# Fitting a nanobody to a DUF488 protein

The target is a DUF488 domain-containing protein from Microbacteriaceae: MTTIHVKRIRDAADASDGTRILVNRLWPRGISKERAALTMWLKEITPSNELRKAYHGGELDADAFAAAYRGELEADDEARAEARVELRRLLAEHETVTLLFDAANTEFNHATVLREWILEGGLDATR

The binder starts as this nanobody: QVQLVESGGGLVQAGGSLRLSCAASGITISNYILAWYRQDPGKQRALVARIGLAGLIYYDDSVKGRFTISRDNAKNTVHLQMNSLKPEDTAVYYCNALDYKELKEYWGQGTQVTVSS

In silico complex, binder last:
Amino acid sequence: MTTIHVKRIRDAADASDGTRILVNRLWPRGISKERAALTMWLKEITPSNELRKAYHGGELDADAFAAAYRGELEADDEARAEARVELRRLLAEHETVTLLFDAANTEFNHATVLREWILEGGLDATR
Amino acid sequence: QVQLVESGGGLVQAGGSLRLSCAASGITISNYILAWYRQDPGKQRALVARIGLAGLIYYDDSVKGRFTISRDNAKNTVHLQMNSLKPEDTAVYYCNALDYKELKEYWGQGTQVTVSS
Repeated sequence: MTTIHVKRIRDAADASDGTRILVNRLWPRGISKERAALTMWLKEITPSNELRKAYHGGELDADAFAAAYRGELEADDEARAEARVELRRLLAEHETVTLLFDAANTEFNHATVLREWILEGGLDATR
Repeated sequence: QVQLVESGGGLVQAGGSLRLSCAASGITISNYILAWYRQDPGKQRALVARIGLAGLIYYDDSVKGRFTISRDNAKNTVHLQMNSLKPEDTAVYYCNALDYKELKEYWGQGTQVTVSS
């Protein structure tokens, strides 16, 4: 059973993080590669720019954002499917995985939604 | 013109069953994420069940094993089978449909479910 954490990329890296995966579309400003200590940067698992803009612009509440992001994660598009394959491989190969994000709200963001979706069996329900 | 119309609510004794239906017009539900929410008086709406595009189903912990969400794409309807009802299930139940590409969300007007002890 792989343990899945979510954590701010700006927090110090620690050995307990295990496999460190950045789930931001853009590289976070002011973070060096050495400080990030990433195993992988999974850009294509992140919310679309359109979804991010709608949420930050106040057009969607948190529940609608989470539902729409789940829809994007389940969509049959090639780049997204490749990202799911990579994420599935990393979860199968490691005991602990940490999803790293750069968002102000640490209790709710795209990384917390992604973690919940994985735990709900989203990777098993998709190819 | 998009419309979601709930039906099947009503008064039922504890331990009984109800089947909620949501008929959609103006959209084809096969392209939508479908959900049931409920709202207690004076509280915010809370997610009860969701069925996604890939068939992934979520239930709130309080209803697992008692409620079943399903979709019928041919009839353009979504259902909530509610078994072993408890007084705590008393609420207005709302049907919800979300187009994840266009980011459009539709709500029904709601149907009252009242469970007497």

The site centers on a target helix, where small A67, A68 and G71 offer a shallow surface beside charged R70, E72 and E74. On one flank are the target's hydrophobic L51 and L60, and on the other is its stretch around E120. Numbering runs sequentially along each chain, without an antibody scheme.

Every structure and outcome here is a computer prediction, with nothing measured in a lab. Each trial makes one or two swaps in the parent sequence, the best binder up to that point.

## The loops over the central helix

Trial 1 makes L98->V in CDR3, where leucine rests on target A67 and A68. The swap is predicted to boost binding greatly and enters the parent sequence. Valine keeps both contacts, while binder I33 reaches target G71, and binder R50 settles against target R70 and forms a salt bridge with target E120. A shorter side chain probably lets the whole nanobody sit closer.

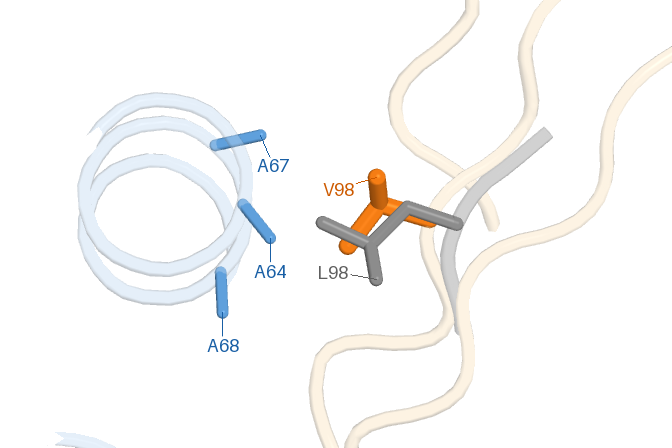
L98->V beside target A64, A67 and A68, with the old side chain gray, the new one orange and target residues blue. The close-ups each come from a single predicted structure, whose polar contacts are dashed; the discussion ignores those that don't recur across predictions.

Trial 2 tries A54->Y/Y100->K. In CDR2, A54 touches target A125 and makes a backbone hydrogen bond to target E74; in CDR3, Y100 lies across target A68, G71, E72 and A75. The pair is far inferior by the score. No reliable binding arrangement emerges, so contacts cannot tell us which swap is responsible.

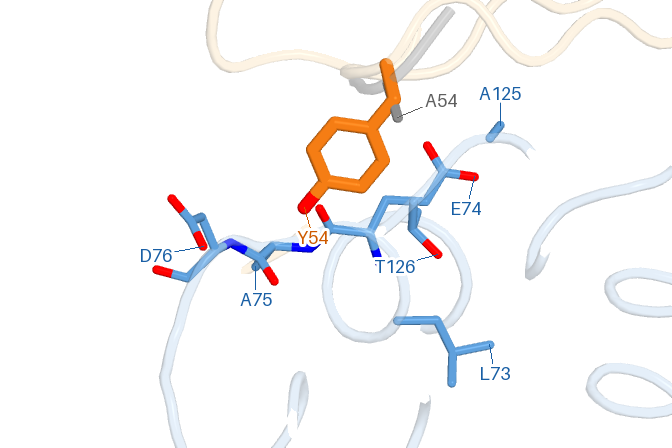
A54->Y, overlaid on the parent's pose near target E74, D76 and A125.

Trial 3, I33->L/V98->Q, alters the CDR1 residue touching target A67 and G71 along with the valine on target A67 and A68. The calculation strongly disfavors it and cannot place the nanobody with confidence. Polar glutamine may suit the alanine patch poorly, though leucine's different branching could also matter.

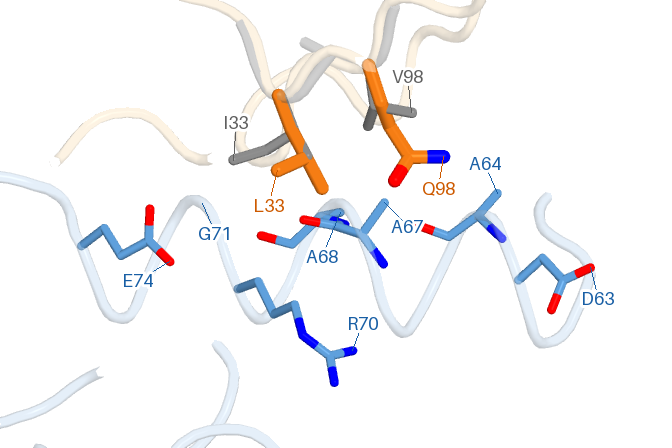
I33->L/V98->Q, overlaid on the parent's pose near target A67, A68 and G71.

Trial 4 changes only the isoleucine over target A67 and G71, with I33->Y. Predicted binding is sharply diminished, and the complex is again uncertain. There is probably too little room for an aromatic ring this close to the helix.

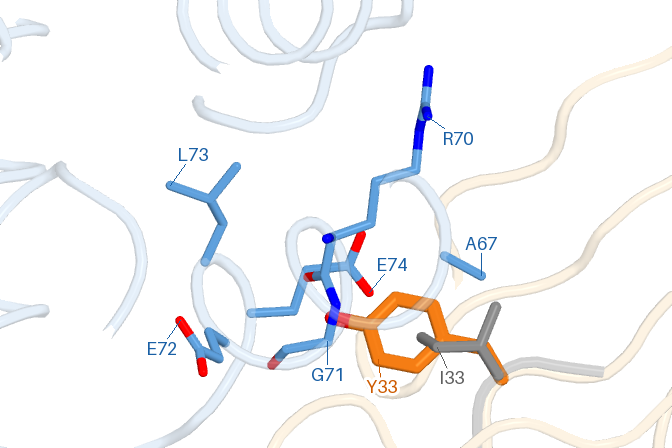
I33->Y, superimposed on the parent's pose by target A67, R70 and G71.

In trial 5, A54->R/V98->F replaces the alanine by target E74 and A125 and the valine on target A67 and A68. By the score, this is far inferior. The arginine nevertheless forms a salt bridge with target D76 and hydrogen bonds to the backbone of target E74 and T126, and phenylalanine still meets both alanines. The ring might undo the close fit valine allowed, or the arginine might be repelled by nearby target R84.

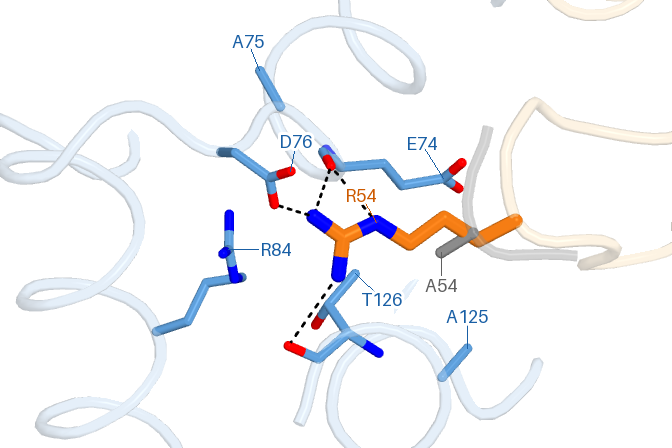
A54->R among target E74, D76, R84 and T126.

Trial 6, Y100->W, enlarges the ring spanning target A68, G71, E72 and A75. It is heavily disfavored by the calculation. No dependable pose results, perhaps because tryptophan's double ring cannot lie along the helix as tyrosine does.

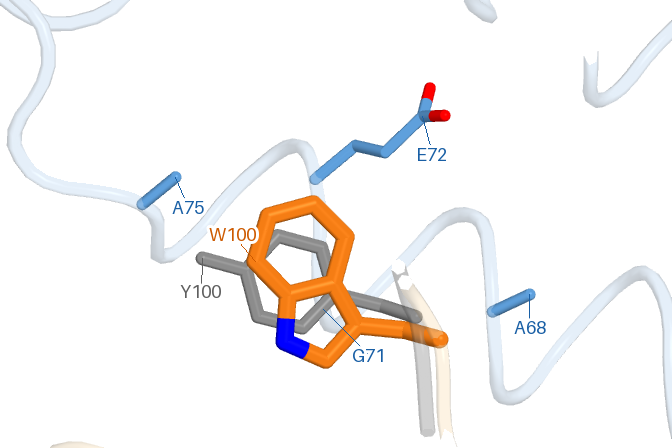
Y100->W with target A68, G71, E72 and A75.

## CDR2 and the acidic flank

Trial 7 combines I33->V/L56->Y. The isoleucine contacts target A67 and G71, and the leucine covers target E120, G121, G122 and A125. Together the swaps are predicted to diminish binding greatly. Valine touches only A67, while tyrosine keeps leucine's partners and adds a hydrogen bond to the target E120 backbone. Binder R50 loses its salt bridge and binder A54 leaves target A125, suggesting that the loop shifts.

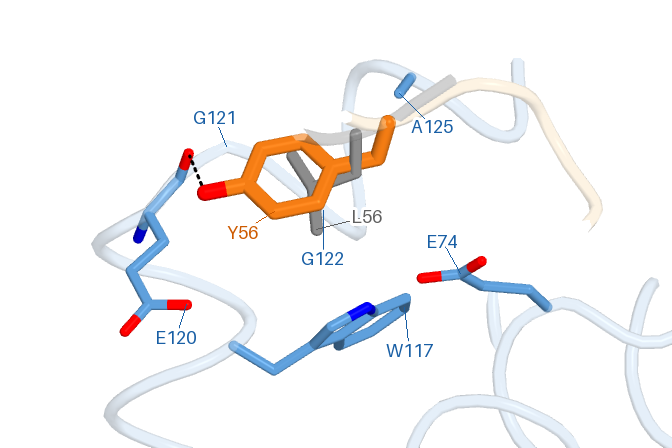
L56->Y against target E120, G121, G122 and A125.

Trial 8 makes I33->V/A54->K, changing the isoleucine on target A67 and G71 and the alanine by target E74 and A125. The calculation strongly favors this pair, and both swaps join the parent sequence. Lysine lies against target E74 and forms a salt bridge with target D76, while valine retains A67. Binder Y37, L56 and Y58 gain contacts with target D63, W117 and E120, respectively.

The binder's R50 salt bridge disappears here too, so its loss alone is unlikely to explain trial 7. Lysine's charge pairing is a plausible source of the gain, but neither swap is tested alone.

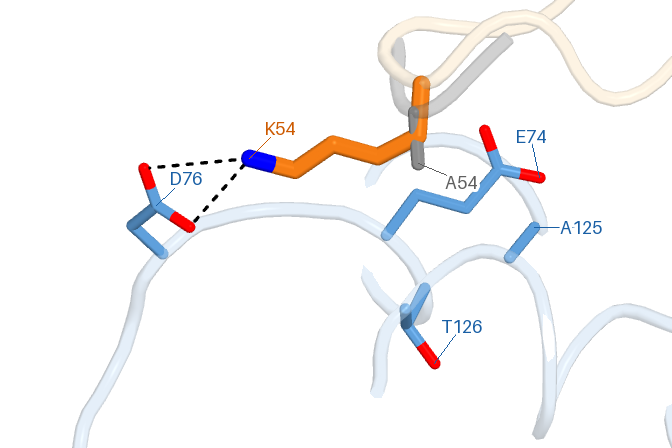
A54->K near target E74, D76, A125 and T126.

Trial 9 introduces G52->H/L56->H. The glycine only grazes target E74, whereas the leucine touches target W117, E120, G121, G122 and A125. The result is much inferior by the score. Binder H52 meets target R70 and hydrogen bonds to target E74, but H56 gives up W117 and A125. Crowding at position 52 or lost hydrophobic packing at 56 could outweigh the new bond.

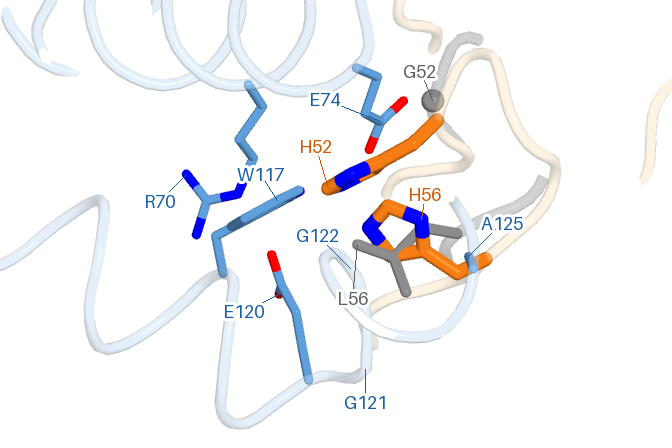
G52->H/L56->H with target R70, E74, W117 and E120.

Trial 10, R50->W, replaces an arginine that leans against target R70, another positive charge. The swap is predicted to diminish binding severely, and leaves no trustworthy pose. Despite the like charges, a flexible arginine may fit this largely acidic neighborhood better than a rigid ring.

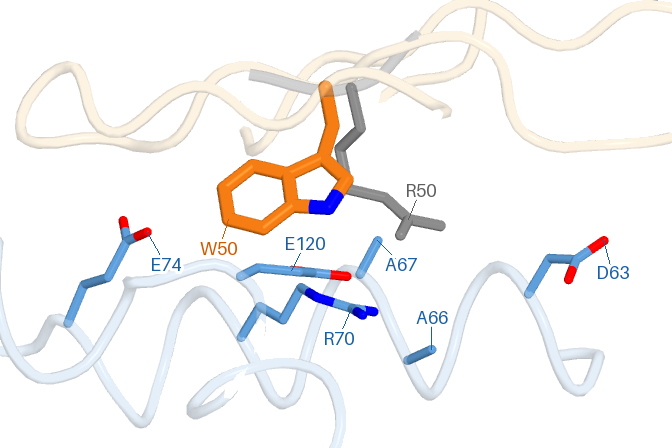
R50->W near target D63, R70, E74 and E120.

With R50->E/G52->H, trial 11 reverses the charge facing target R70 and replaces the glycine skimming target E74. This is strongly disfavored by the calculation, which finds no convincing placement. Glutamate might be repelled by the target's surrounding acids, but the histidine, also present in trial 9, could equally be the cause.

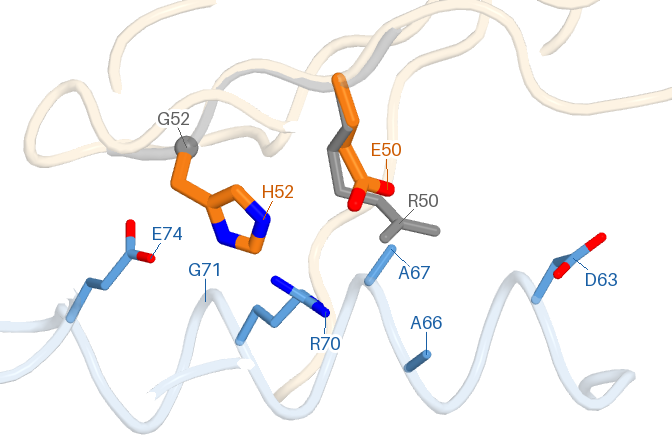
R50->E/G52->H, overlaid on the parent's pose near target D63, R70 and E74.

## CDR3 and the leucine patch

Trial 12 makes L103->F/E105->Q. The leucine touches target E50 and L51, and the glutamate sits near the like charge of target D61. The variant is superior by the score and becomes the parent sequence. Phenylalanine keeps both contacts and adds target L60, while glutamine just brushes target D61 and A64. Binder R50 regains its bridge to target E120, although binder Y37 and Y100 lose target D63 and A68, respectively. Fuller hydrophobic coverage and reduced repulsion may both contribute.

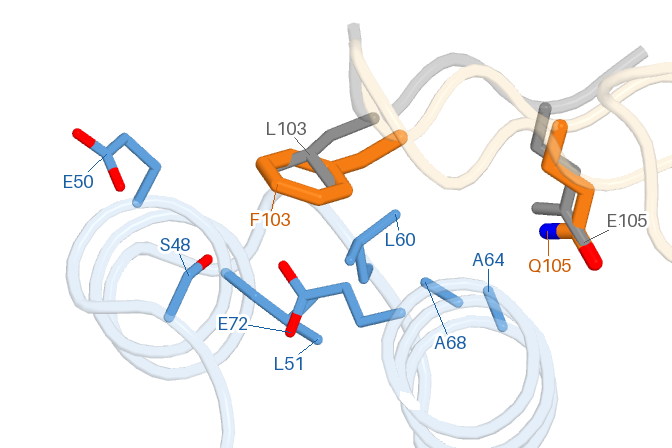
L103->F/E105->Q beside target E50, L51, L60 and A64.

## Around target E74, E120 and G71

Trial 13, G52->A, adds a methyl group where glycine scarcely reaches target E74. Modelled binding is greatly diminished. Alanine hardly touches E74 either, but neighboring binder L53 loses its packing against target E74 and A75. Although some contacts appear elsewhere, the loop may need glycine's small size or backbone freedom, which would also fit both histidine results.

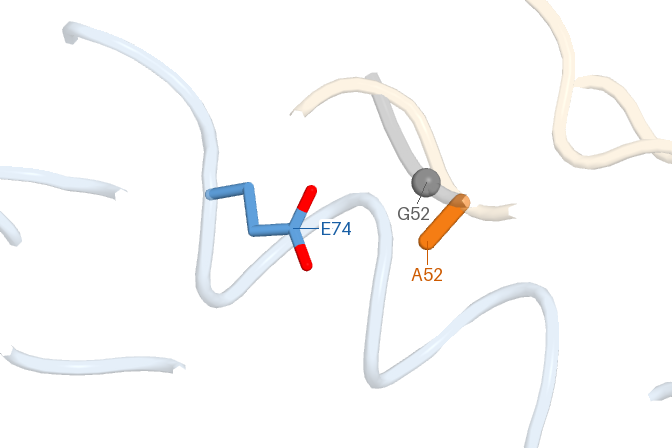
G52->A next to target E74.

Trial 14, Y58->F, removes the hydroxyl from a ring resting on target E120. The score is essentially unchanged, and the parent sequence keeps tyrosine. Phenylalanine makes the same contact, suggesting that the hydroxyl adds little.

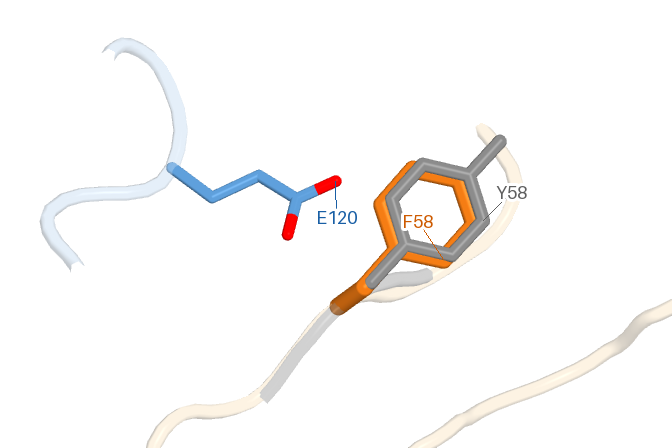
Y58->F against target E120.

Trial 15, Y100->F, removes the same group from the ring over target G71, E72 and A75. The calculation disfavors it, so tyrosine stays. Phenylalanine holds those partners and adds target A68, while binder L53 loses target A75. The hydroxyl may help position the ring, but the contacts do not clearly explain the drop.

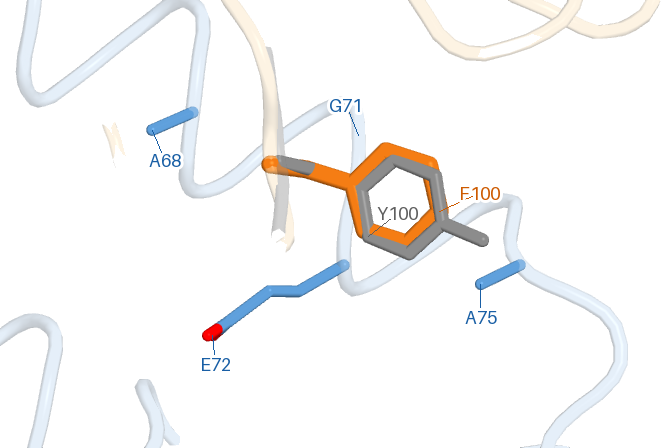
Y100->F over target A68, G71, E72 and A75.

## The interface as a whole

The best design carries I33->V/A54->K/L98->V/L103->F/E105->Q. It is far superior to the start by the score, and its interface is predicted with confidence.

Its sequence is: QVQLVESGGGLVQAGGSLRLSCAASGITISNYVLAWYRQDPGKQRALVARIGLKGLIYYDDSVKGRFTISRDNAKNTVHLQMNSLKPEDTAVYYCNAVDYKEFKQYWGQGTQVTVSS

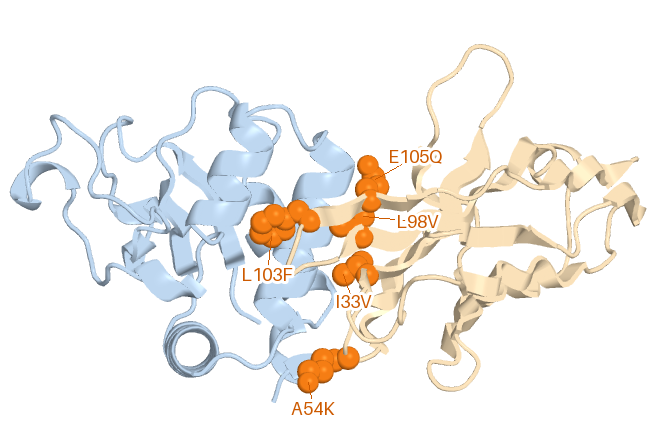
The final complex, with the target pale blue, the binder pale orange and side chains that differ from the start as orange spheres.

Against the target's central helix, the predictions favor compact hydrophobic side chains at binder positions 33 and 98, with valine at 98 the only gain traced to a single swap. They prefer tyrosine at 100 to either phenylalanine or tryptophan.

On the acidic flank, they favor keeping binder R50, G52 and L56, and accept tyrosine or phenylalanine at 58. Lysine at 54 facing target D76, phenylalanine at 103 over target L51 and L60, and neutral glutamine at 105 near target D61 are all favored, though only as members of pairs.

The predictions argue against bulky rings at binder positions 33 and 50, against even a methyl group at 52 and, less certainly, against large or polar residues at 98. Extra hydrogen bonds do not rescue the variants that add bulk at 52, 56 or 98. What the calculation seems to reward is a close fit at the center, with matching charge and hydrophobic contact at the edges.